# Interface edits in an antibody Fv against a TFIIS-type domain-containing protein

The target was a TFIIS-type domain-containing protein from Christensenellaceae.

Target (residues cited without a prefix): MANFFGKDGKQLTDEELEQAVGGLTFTEGSSFFKLMMQKKCSHCGSIEFTVDAVSQNKDTVYVRCKKCGTVYDLENK

Starting Fv (heavy chain H:, light chain L:, each numbered sequentially): VH: EVQLVESGGGLMRPGGSLKLSCAASGFTFSDYSMSWVRQTPEKRLEWVAYIFLDDSYTYYADTEKGRFTISRDNAKNTLYLQLSSLKIEDTAMYYCVRLNEYTYHADYWGQGTSVTVSS VL: DIKMTQSPSSMYASLGERVTFTCKASQDVFIYVSWFQQRPGKSPKTLIYRTSTLADGVPSRFSGSGSGQDYSLTISSLEYEDMGVYFCLQDRFYPTTFGGGTKLELK

Predicted structure:
Amino acid sequence: MANFFGKDGKQLTDEELEQAVGGLTFTEGSSFFKLMMQKKCSHCGSIEFTVDAVSQNKDTVYVRCKKCGTVYDLENK
Amino acid sequence: EVQLVESGGGLMRPGGSLKLSCAASGFTFSDYSMSWVRQTPEKRLEWVAYIFLDDSYTYYADTEKGRFTISRDNAKNTLYLQLSSLKIEDTAMYYCVRLNEYTYHADYWGQGTSVTVSS
Amino acid sequence: DIKMTQSPSSMYASLGERVTFTCKASQDVFIYVSWFQQRPGKSPKTLIYRTSTLADGVPSRFSGSGSGQDYSLTISSLEYEDMGVYFCLQDRFYPTTFGGGTKLELK
């Protein structure tokens, strides 16, 4: 299960993660929540990510692998 | 005060080898991922290699694949770049770059060490 | 690789003038653009990261903006110490790539 971190390096709770990604399209048990929790870095295999930003239309979350620095755009479909 | 001081550059023939060093001070070196970036005589900047805050992950630009090795010694606060099979196009100023702990942006650049490869 | 295009290759401006540098990415790099300055004979210094966030110790006359493929760096009122070459970079995609730079010279 992936772990997500804020800009201060602190691991986000599920509730804090929901707030960081804009709330209305992200609930525990949703397909998007599941997509995020299953994320694994394809370059280095790490399951630790920082949450960098959310797109203006709130359909995409940008996360960075804490190990290799690779950025992923996770789309809420 | 964050300081990054590179050394080990010099004049080499094609096919030669050099080991560059970057001495770090003013911060907890083992908390930071690092990169090497080089600047060609034409002033173009090219990313060379990346290393995680420990030695568990490294990544290299395609042009240096198999010829360069990035490493670090956290006990000595030192980053290294082993250059092998040098080519004329490897001529550049080599910079040690600290990546921010959380955002991974290049936050400090070293002084640079010059590598010249000529026949 | 993402191509970062800076033009023009040099600019000529007067003290106190507002100066804007531009950088175009070959594809959408979403906020992942940094700007840095290289004064003559010196190593690079990071000014802006994440498009618009001012790096520590950088004067407030520097600002950044942009989105998608188009990014800019602005000096609100040019000072003598601002002479040098300005580079953009993107770190949305591996490998990190740099613009070719724009040299800023006094009129």
């Amino acid at each position: 299960m992936a772990n997500f971190f804020g800009k201060d390096g602190k691991q986000l709770t599920d509730e804090e993660l929901e707030q960081a990604v804009g709330g209305l399209t992200f609930t525990e048990g949703s397909s998007f929540f599941k997509l995020m929790m299953q994320k694994k870095c394809s370059h280095c295999g790490s399951i630790e990510f920082t949450v960098d930003a959310v797109s203006q239309n709130k359909d995409t979350v940008y996360v960075r692998c804490k190990k290799c620095g690779t950025v992923y755009d996770l789309e809420n479909k | 005060e964050v300081q990054l001081v590179e050394s080990g550059g010099g004049l080499m023939r094609p096919g030669g080898s050099l080991k560059l060093s970057c001495a770090a001070s003013g911060f907890t070196f083992s908390d930071y991922s690092m990169s090497w970036v080089r600047q060609t005589p034409e002033k173009r900047l090219e990313w060379v290699a990346y290393i995680f805050l420990d030695d568990s992950y490294t990544y290299y630009a395609d042009t240096e694949k198999g010829r360069f090795t990035i490493s670090r010694d956290n006990a000595k606060n030192t980053l290294y770049l082993q250059l092998s099979s040098l080519k004329i196009e490897d001529t550049a100023m080599y910079y040690c770059v600290r990546l921010n702990e959380y955002t991974y942006h290049a936050d400090y650049w070293g002084q640079g060490t010059s590598v010249t490869v000529s026949s | 690789d993402i191509k970062m295009t800076q033009s023009p290759s040099s600019m000529y401006a007067s003290l106190g003038e507002r100066v804007t540098f531009t950088c175009k990415a070959s594809q959408d790099v979403f906020i992942y653009v940094s700007w840095f300055q290289q004064r003559p004979g010196k190593s690079p210094k990071t000014l802006i990261y994440r498009t618009s966030t001012l790096a520590d110790g950088v004067p407030s006359r520097f600002s950044g903006s942009g989105s998608g493929q188009d990014y800019s760096l602005t000096i609100s009122s040019l000072e003598y110490e601002d002479m040098g070459v300005y580079f953009c970079l993107q770190d949305r995609f591996y490998p990190t790539t740099f613009g070719g730079g724009t040299k800023l010279e006094l009129k």

All structures and outcomes below came from computation, and none was measured in an experiment.

## H:Y104->F/L:R50->H

The H:Y104->F/L:R50->H variant was predicted to gain affinity over the starting design. H:F104 lost the tyrosine's hydrogen bond to the K66 backbone but still lay against R64, K66 and G69, and added C68. L:R50 had formed a salt bridge with D52 while sitting near R64, whereas L:H50 only grazed K7 and D52. Relief of repulsion between the arginines may have helped, although neither edit was isolated. This variant became the working design.

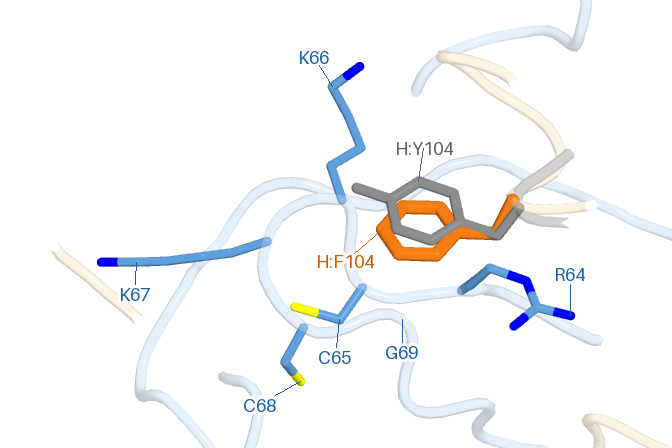
H:Y104->F beside R64 through G69, with the old side chain gray, the new one orange and target residues blue. In every panel, a dashed line is a polar contact in that particular model; the text goes by what most predictions agree on, which may be fewer bonds.

## H:Y57->Q/H:Y59->V

Computed binding for H:Y57->Q/H:Y59->V was much weaker than for the working design. H:Y57 had hydrogen-bonded to H43 and covered C44, K67 and C68, while H:Y59 rested on H43. The variant could not be placed reliably, perhaps because the smaller side chains left these target loops uncovered. Neither edit was kept.

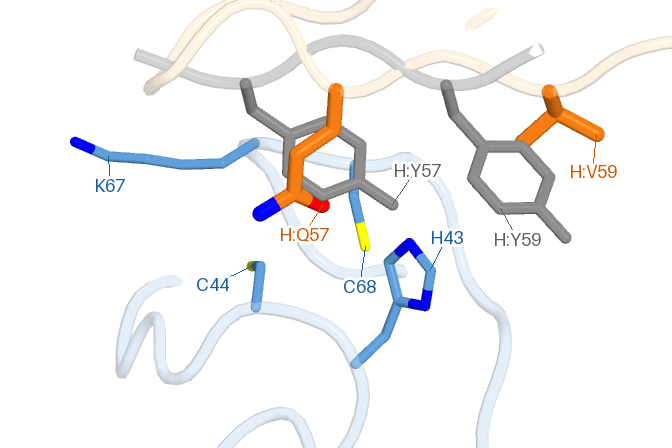
H:Y57->Q/H:Y59->V with H43, C44, K67 and C68.

## H:Y102->E/L:H50->R

H:Y102->E/L:H50->R left predicted binding about as it was. H:Y102 had lain along K7, D8 and G9, which glutamate merely brushed. L:R50 regained both its D52 salt bridge and its proximity to R64. Elsewhere, L:D91 gained a backbone hydrogen bond to R64 and H:F104 lost contact with K66. Gains and losses may have cancelled, and the working design was unchanged.

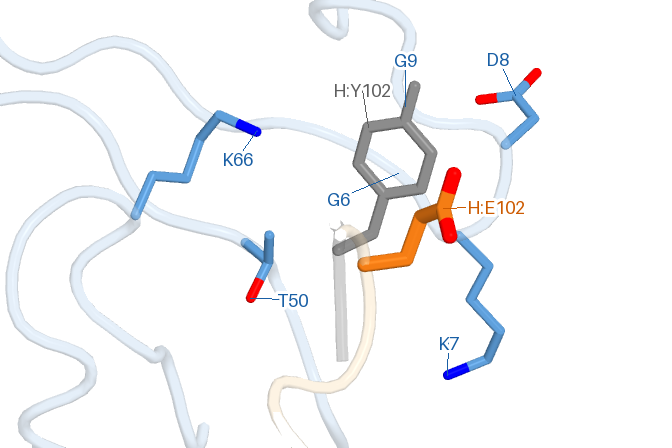
H:Y102->E near K7, D8, G9 and T50.

## H:Y57->N/L:F30->Y

The H:Y57->N/L:F30->Y variant was predicted to lose much of its affinity and was dropped. Asparagine removed the ring covering C44, K67 and C68, while tyrosine added a hydroxyl where L:F30 met A53 and Y62. No dependable complex emerged. Loss of H:Y57 was again a plausible cause, but the light-chain edit could have contributed.

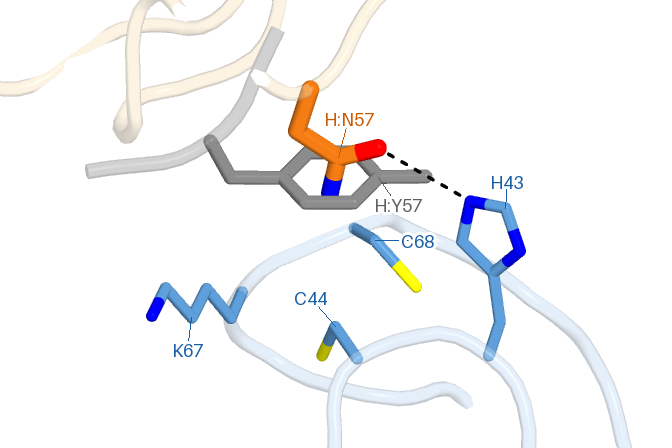
H:Y57->N beside H43, C44, K67 and C68.

## H:Y50->H/H:Y102->M

For H:Y50->H/H:Y102->M, computed binding was far weaker, and the bound arrangement was uncertain. H:Y50 had hydrogen-bonded to the K67 backbone and leaned on C68, a reach that the shorter histidine probably could not match. Methionine also replaced the flat ring against K7, D8 and G9 with a flexible chain. Both edits were discarded.

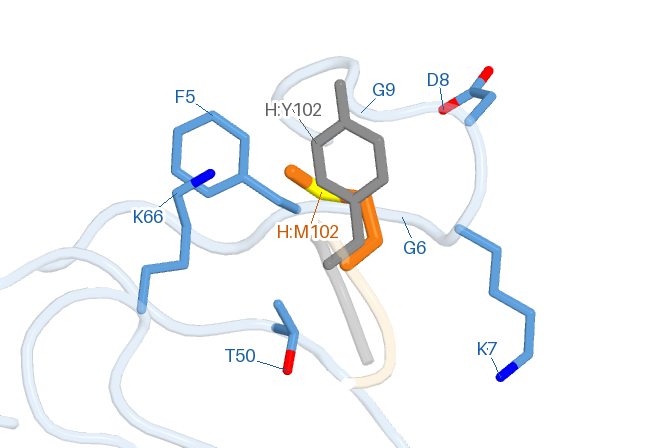
H:Y102->M with F5 through G9, T50 and K66.

## H:S56->N/H:Y57->R

H:S56->N/H:Y57->R greatly weakened modelled binding and was not retained. H:S56 had only skimmed K67, so the larger loss of existing contacts probably lay at H:Y57. Arginine would also bring positive charge near K67, although no trustworthy structure was available to confirm this.

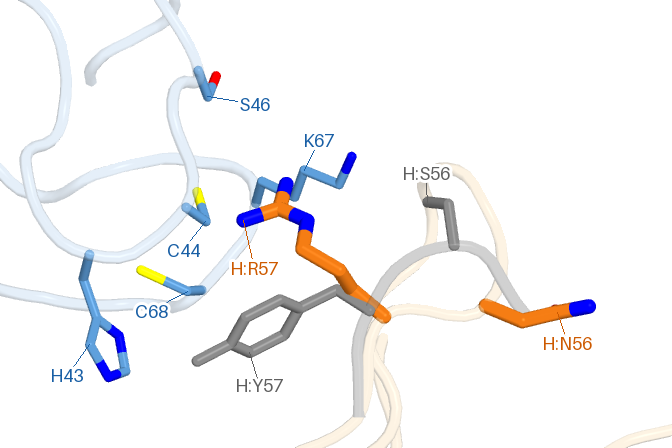
H:S56->N/H:Y57->R laid onto the earlier design's pose, near H43, C44, K67 and C68.

## H:S56->D/L:Y32->I

The H:S56->D/L:Y32->I variant was expected to lose affinity sharply and was set aside. L:Y32 had hydrogen-bonded to D52 and nestled among D52, Y62, R64 and V71 on the target's strands. Isoleucine offered neither the hydroxyl nor the broad ring. With no settled complex, that loss could not be separated from the effect of the new aspartate near K67.

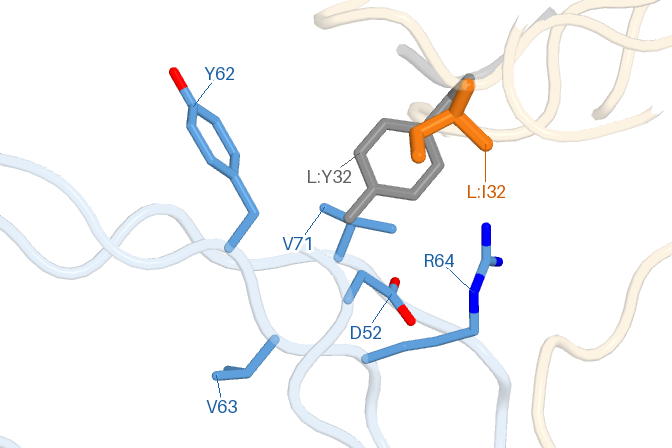
L:Y32->I laid onto the earlier design's pose, among D52, Y62, R64 and V71.

## H:Y50->F/H:F52->I

Computation gave much weaker binding for H:Y50->F/H:F52->I, and the working design stood. The edits removed the hydroxyl that bonded to the K67 backbone and the H:F52 ring that pressed against K67. The variant had no clear placement, suggesting that this loop needed the hydrogen bond, the aromatic cover or both.

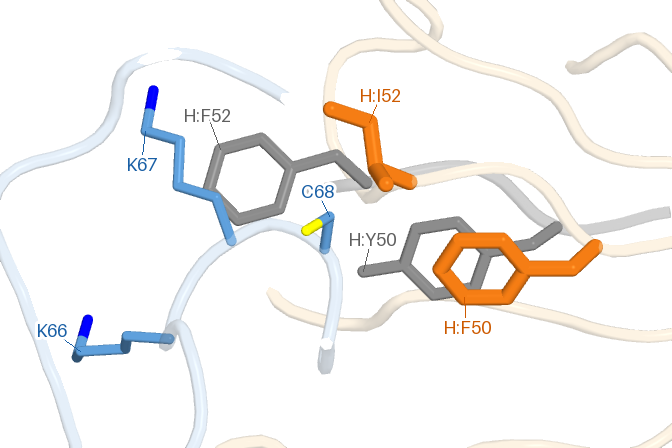
H:Y50->F/H:F52->I beside K66, K67 and C68.

## H:F104->E/L:D91->A

H:F104->E/L:D91->A severely weakened predicted binding and was rejected. Alanine could not keep the L:D91 salt bridge to R64, and glutamate put a charge where H:F104 had covered R64, K66, C68 and G69. The new contacts were unresolved, but an acid at H:104 apparently did not make up for these losses.

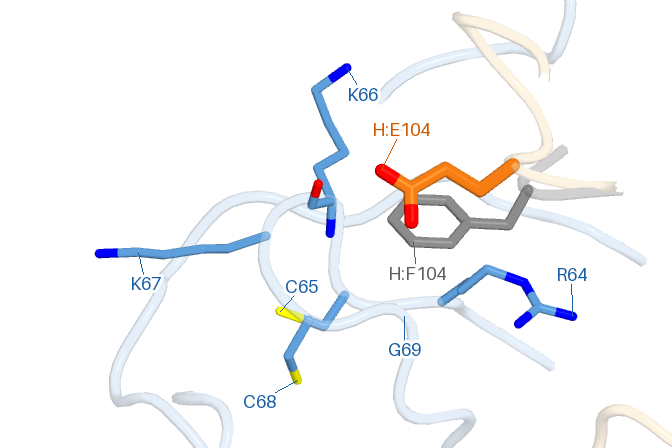
H:F104->E laid onto the earlier design's pose, beside R64 through G69.

## H:T103->W/L:R92->P

The H:T103->W/L:R92->P variant was predicted to lose affinity. H:T103 had scarcely reached R64, whereas tryptophan contacted K7 and D52 and made a backbone hydrogen bond to R64. Proline kept contact with V71 and added T70 but gave up the L:R92 salt bridge to D73. R64 also lost its salt bridge with L:D91 and its packing with L:Y32. These losses seemingly outweighed the added contacts, and neither edit was carried forward.

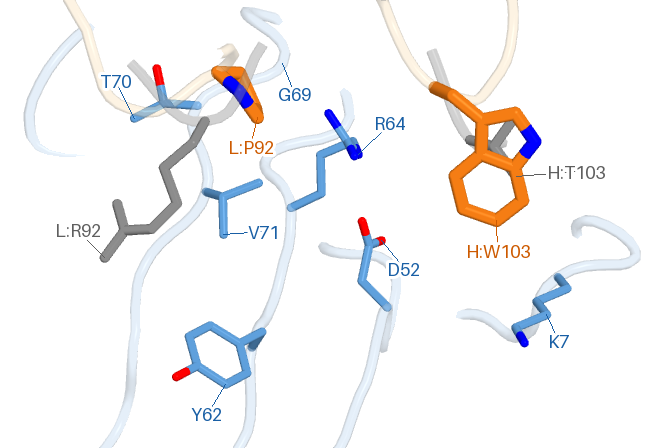
H:T103->W/L:R92->P with K7, D52, R64, T70 and V71.

## H:S56->E/L:H50->R

Computed binding for H:S56->E/L:H50->R was far weaker, with no credible complex, and the pair was dropped. Both original residues had made only glancing contacts, H:S56 with K67 and L:H50 with K7 and D52. Because L:R50 had been tolerated earlier, suspicion fell on the glutamate, but the contacts did not explain so large a loss.

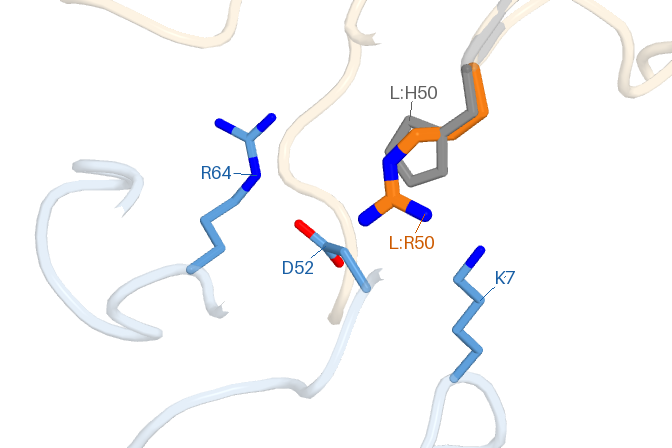
L:H50->R laid onto the earlier design's pose, near K7, D52 and R64.

## H:F104->D/L:Y94->N

H:F104->D/L:Y94->N sharply reduced modelled binding and was not adopted. L:Y94 had touched H43 and hydrogen-bonded to the C68 backbone, so both edits shortened side chains that reached C68. The variant's position was uncertain. Asparagine may have fallen short of that backbone, and an acid at H:104 may have been unfavorable near the loop's carbonyls.

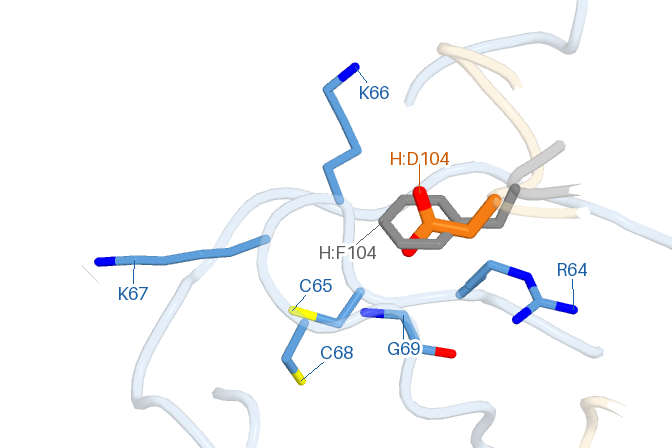
H:F104->D laid onto the earlier design's pose, with R64 through G69.

## L:Y32->N/L:H50->W

The L:Y32->N/L:H50->W variant was predicted to suffer a large loss of affinity and was discarded. It again removed the tyrosine spanning D52, Y62, R64 and V71, and again no reliable structure resulted. Tryptophan might also have crowded K7 and D52, which histidine had touched only lightly.

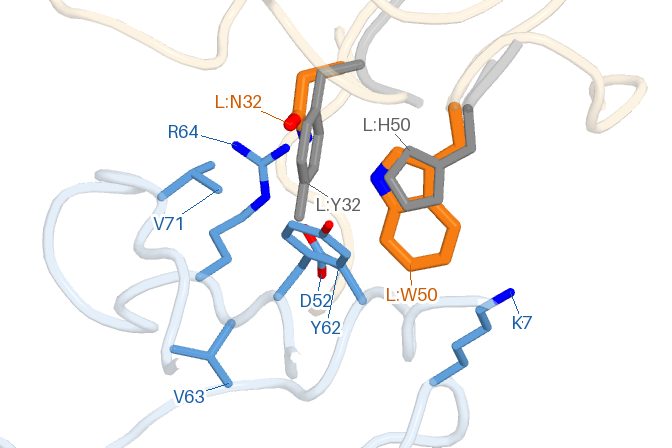
L:Y32->N/L:H50->W among K7, D52, Y62, R64 and V71.

## H:Y32->H/H:F104->Q

Computed binding for H:Y32->H/H:F104->Q was tighter. H:Q104 stayed against R64 and traded the ring's contacts with K66, C68 and G69 for a hydrogen bond to the C65 backbone. L:D91 also gained a backbone hydrogen bond to R64. A neutral amide, able to donate and accept hydrogen bonds, plausibly suited this site better than the acids had. Neither residue at H:32 contacted the target steadily, though an indirect effect remained possible. Both edits entered the working design.

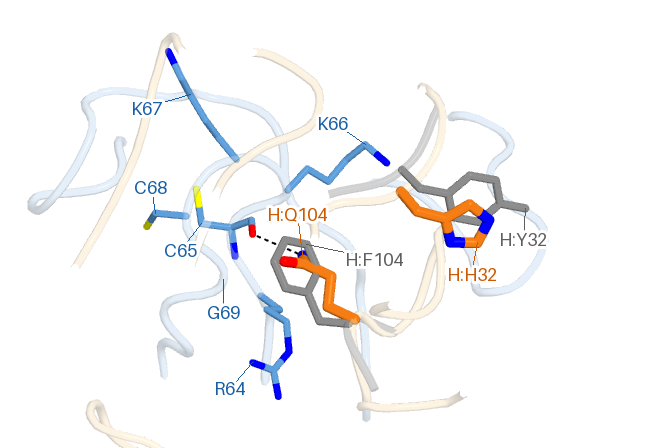
H:Y32->H/H:F104->Q with R64 through G69.

## H:Y102->R/L:Y94->H

H:Y102->R/L:Y94->H left predicted binding essentially unaltered. Arginine remained against D8 and G9 and hydrogen-bonded to the K7 backbone, but the backbone bonds from H:102 to T50 and from H:T103 to R64 disappeared. L:H94 preserved the bond to the C68 backbone and added packing and a hydrogen bond with T70. The exchange appeared roughly even, and the edits were not kept.

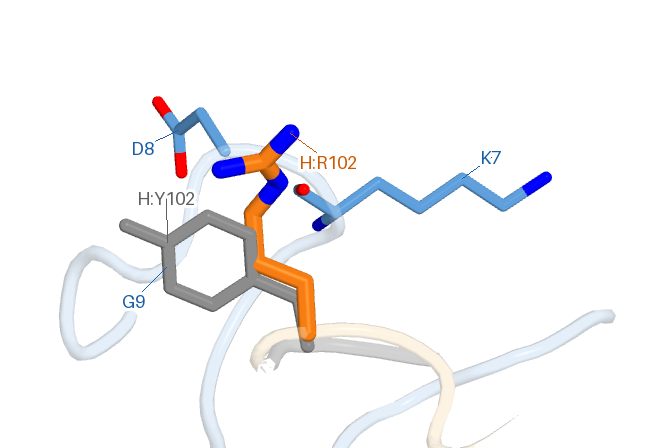
H:Y102->R beside K7, D8 and G9.

## L:F30->I/L:Y94->K

The L:F30->I/L:Y94->K variant was predicted to gain affinity and became the working design. L:I30 retained only Y62 from the ring's contacts with A53, S55 and Y62. L:K94 kept the C68 backbone bond and both lay against and hydrogen-bonded to T70. Elsewhere, H:S56 gained a hydrogen bond to K67 and H:T103 lost its backbone bond to R64. Engaging T70 may have helped, but histidine had done likewise in a variant with no net gain, so neither edit could be credited alone.

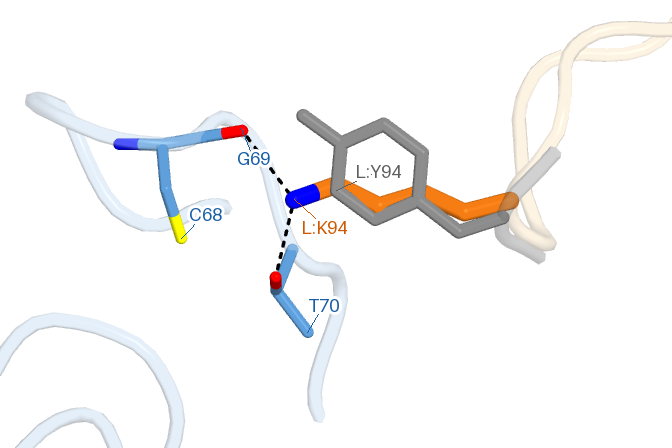
L:Y94->K beside C68, G69 and T70.

## H:Y50->E/L:D91->L

For H:Y50->E/L:D91->L, computed binding was much weaker, and no well-defined complex was obtained. Leucine could not reproduce the L:D91 salt bridge to R64, while glutamate replaced the tyrosine that held the K67 backbone and C68. Either loss could have been responsible, and the working design was retained.

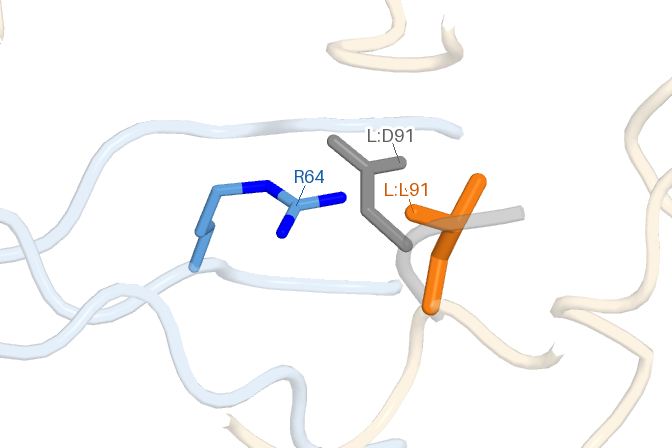
L:D91->L next to R64.

## The final design and what the target favored

The best design combined H:Y32->H/H:Y104->Q/L:F30->I/L:R50->H/L:Y94->K and was predicted to bind far more tightly than the starting Fv.

Final sequence: VH: EVQLVESGGGLMRPGGSLKLSCAASGFTFSDHSMSWVRQTPEKRLEWVAYIFLDDSYTYYADTEKGRFTISRDNAKNTLYLQLSSLKIEDTAMYYCVRLNEYTQHADYWGQGTSVTVSS VL: DIKMTQSPSSMYASLGERVTFTCKASQDVIIYVSWFQQRPGKSPKTLIYHTSTLADGVPSRFSGSGSGQDYSLTISSLEYEDMGVYFCLQDRFKPTTFGGGTKLELK

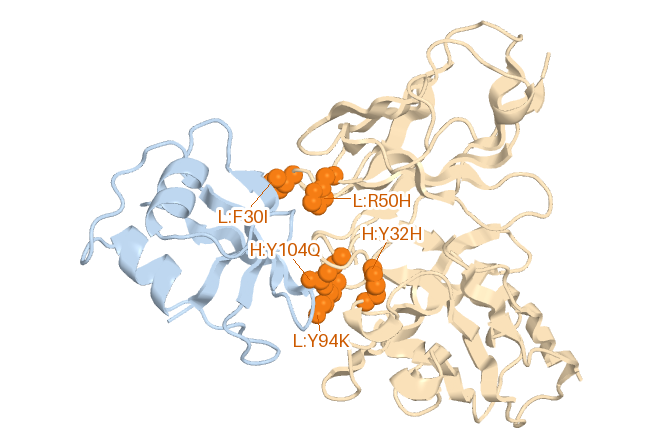
The final complex, with the target pale blue, the binder pale orange and side chains that differ from the start as orange spheres.

The predictions favored aromatic residues on two target surfaces: H:Y50, H:F52 and H:Y57 around K67 and C68, and L:Y32 across D52, Y62, R64 and V71. They also favored complementary charges, with L:D91 facing R64 and L:R92 facing D73. Around this core, the preferred combination was a neutral amide at H:104 for the C65 backbone, histidine at L:50 near K7 and D52, lysine at L:94 reaching C68 and T70, isoleucine at L:30 against Y62, and a small serine at H:56. H:102 tolerated either charge in the pairs tried.

Because edits came in pairs, these preferences remained inferences. The predictions argued against removing the core rings or the L:D91 and L:R92 salt bridges, and against placing acids at H:56 or H:104, despite the basic target residues nearby.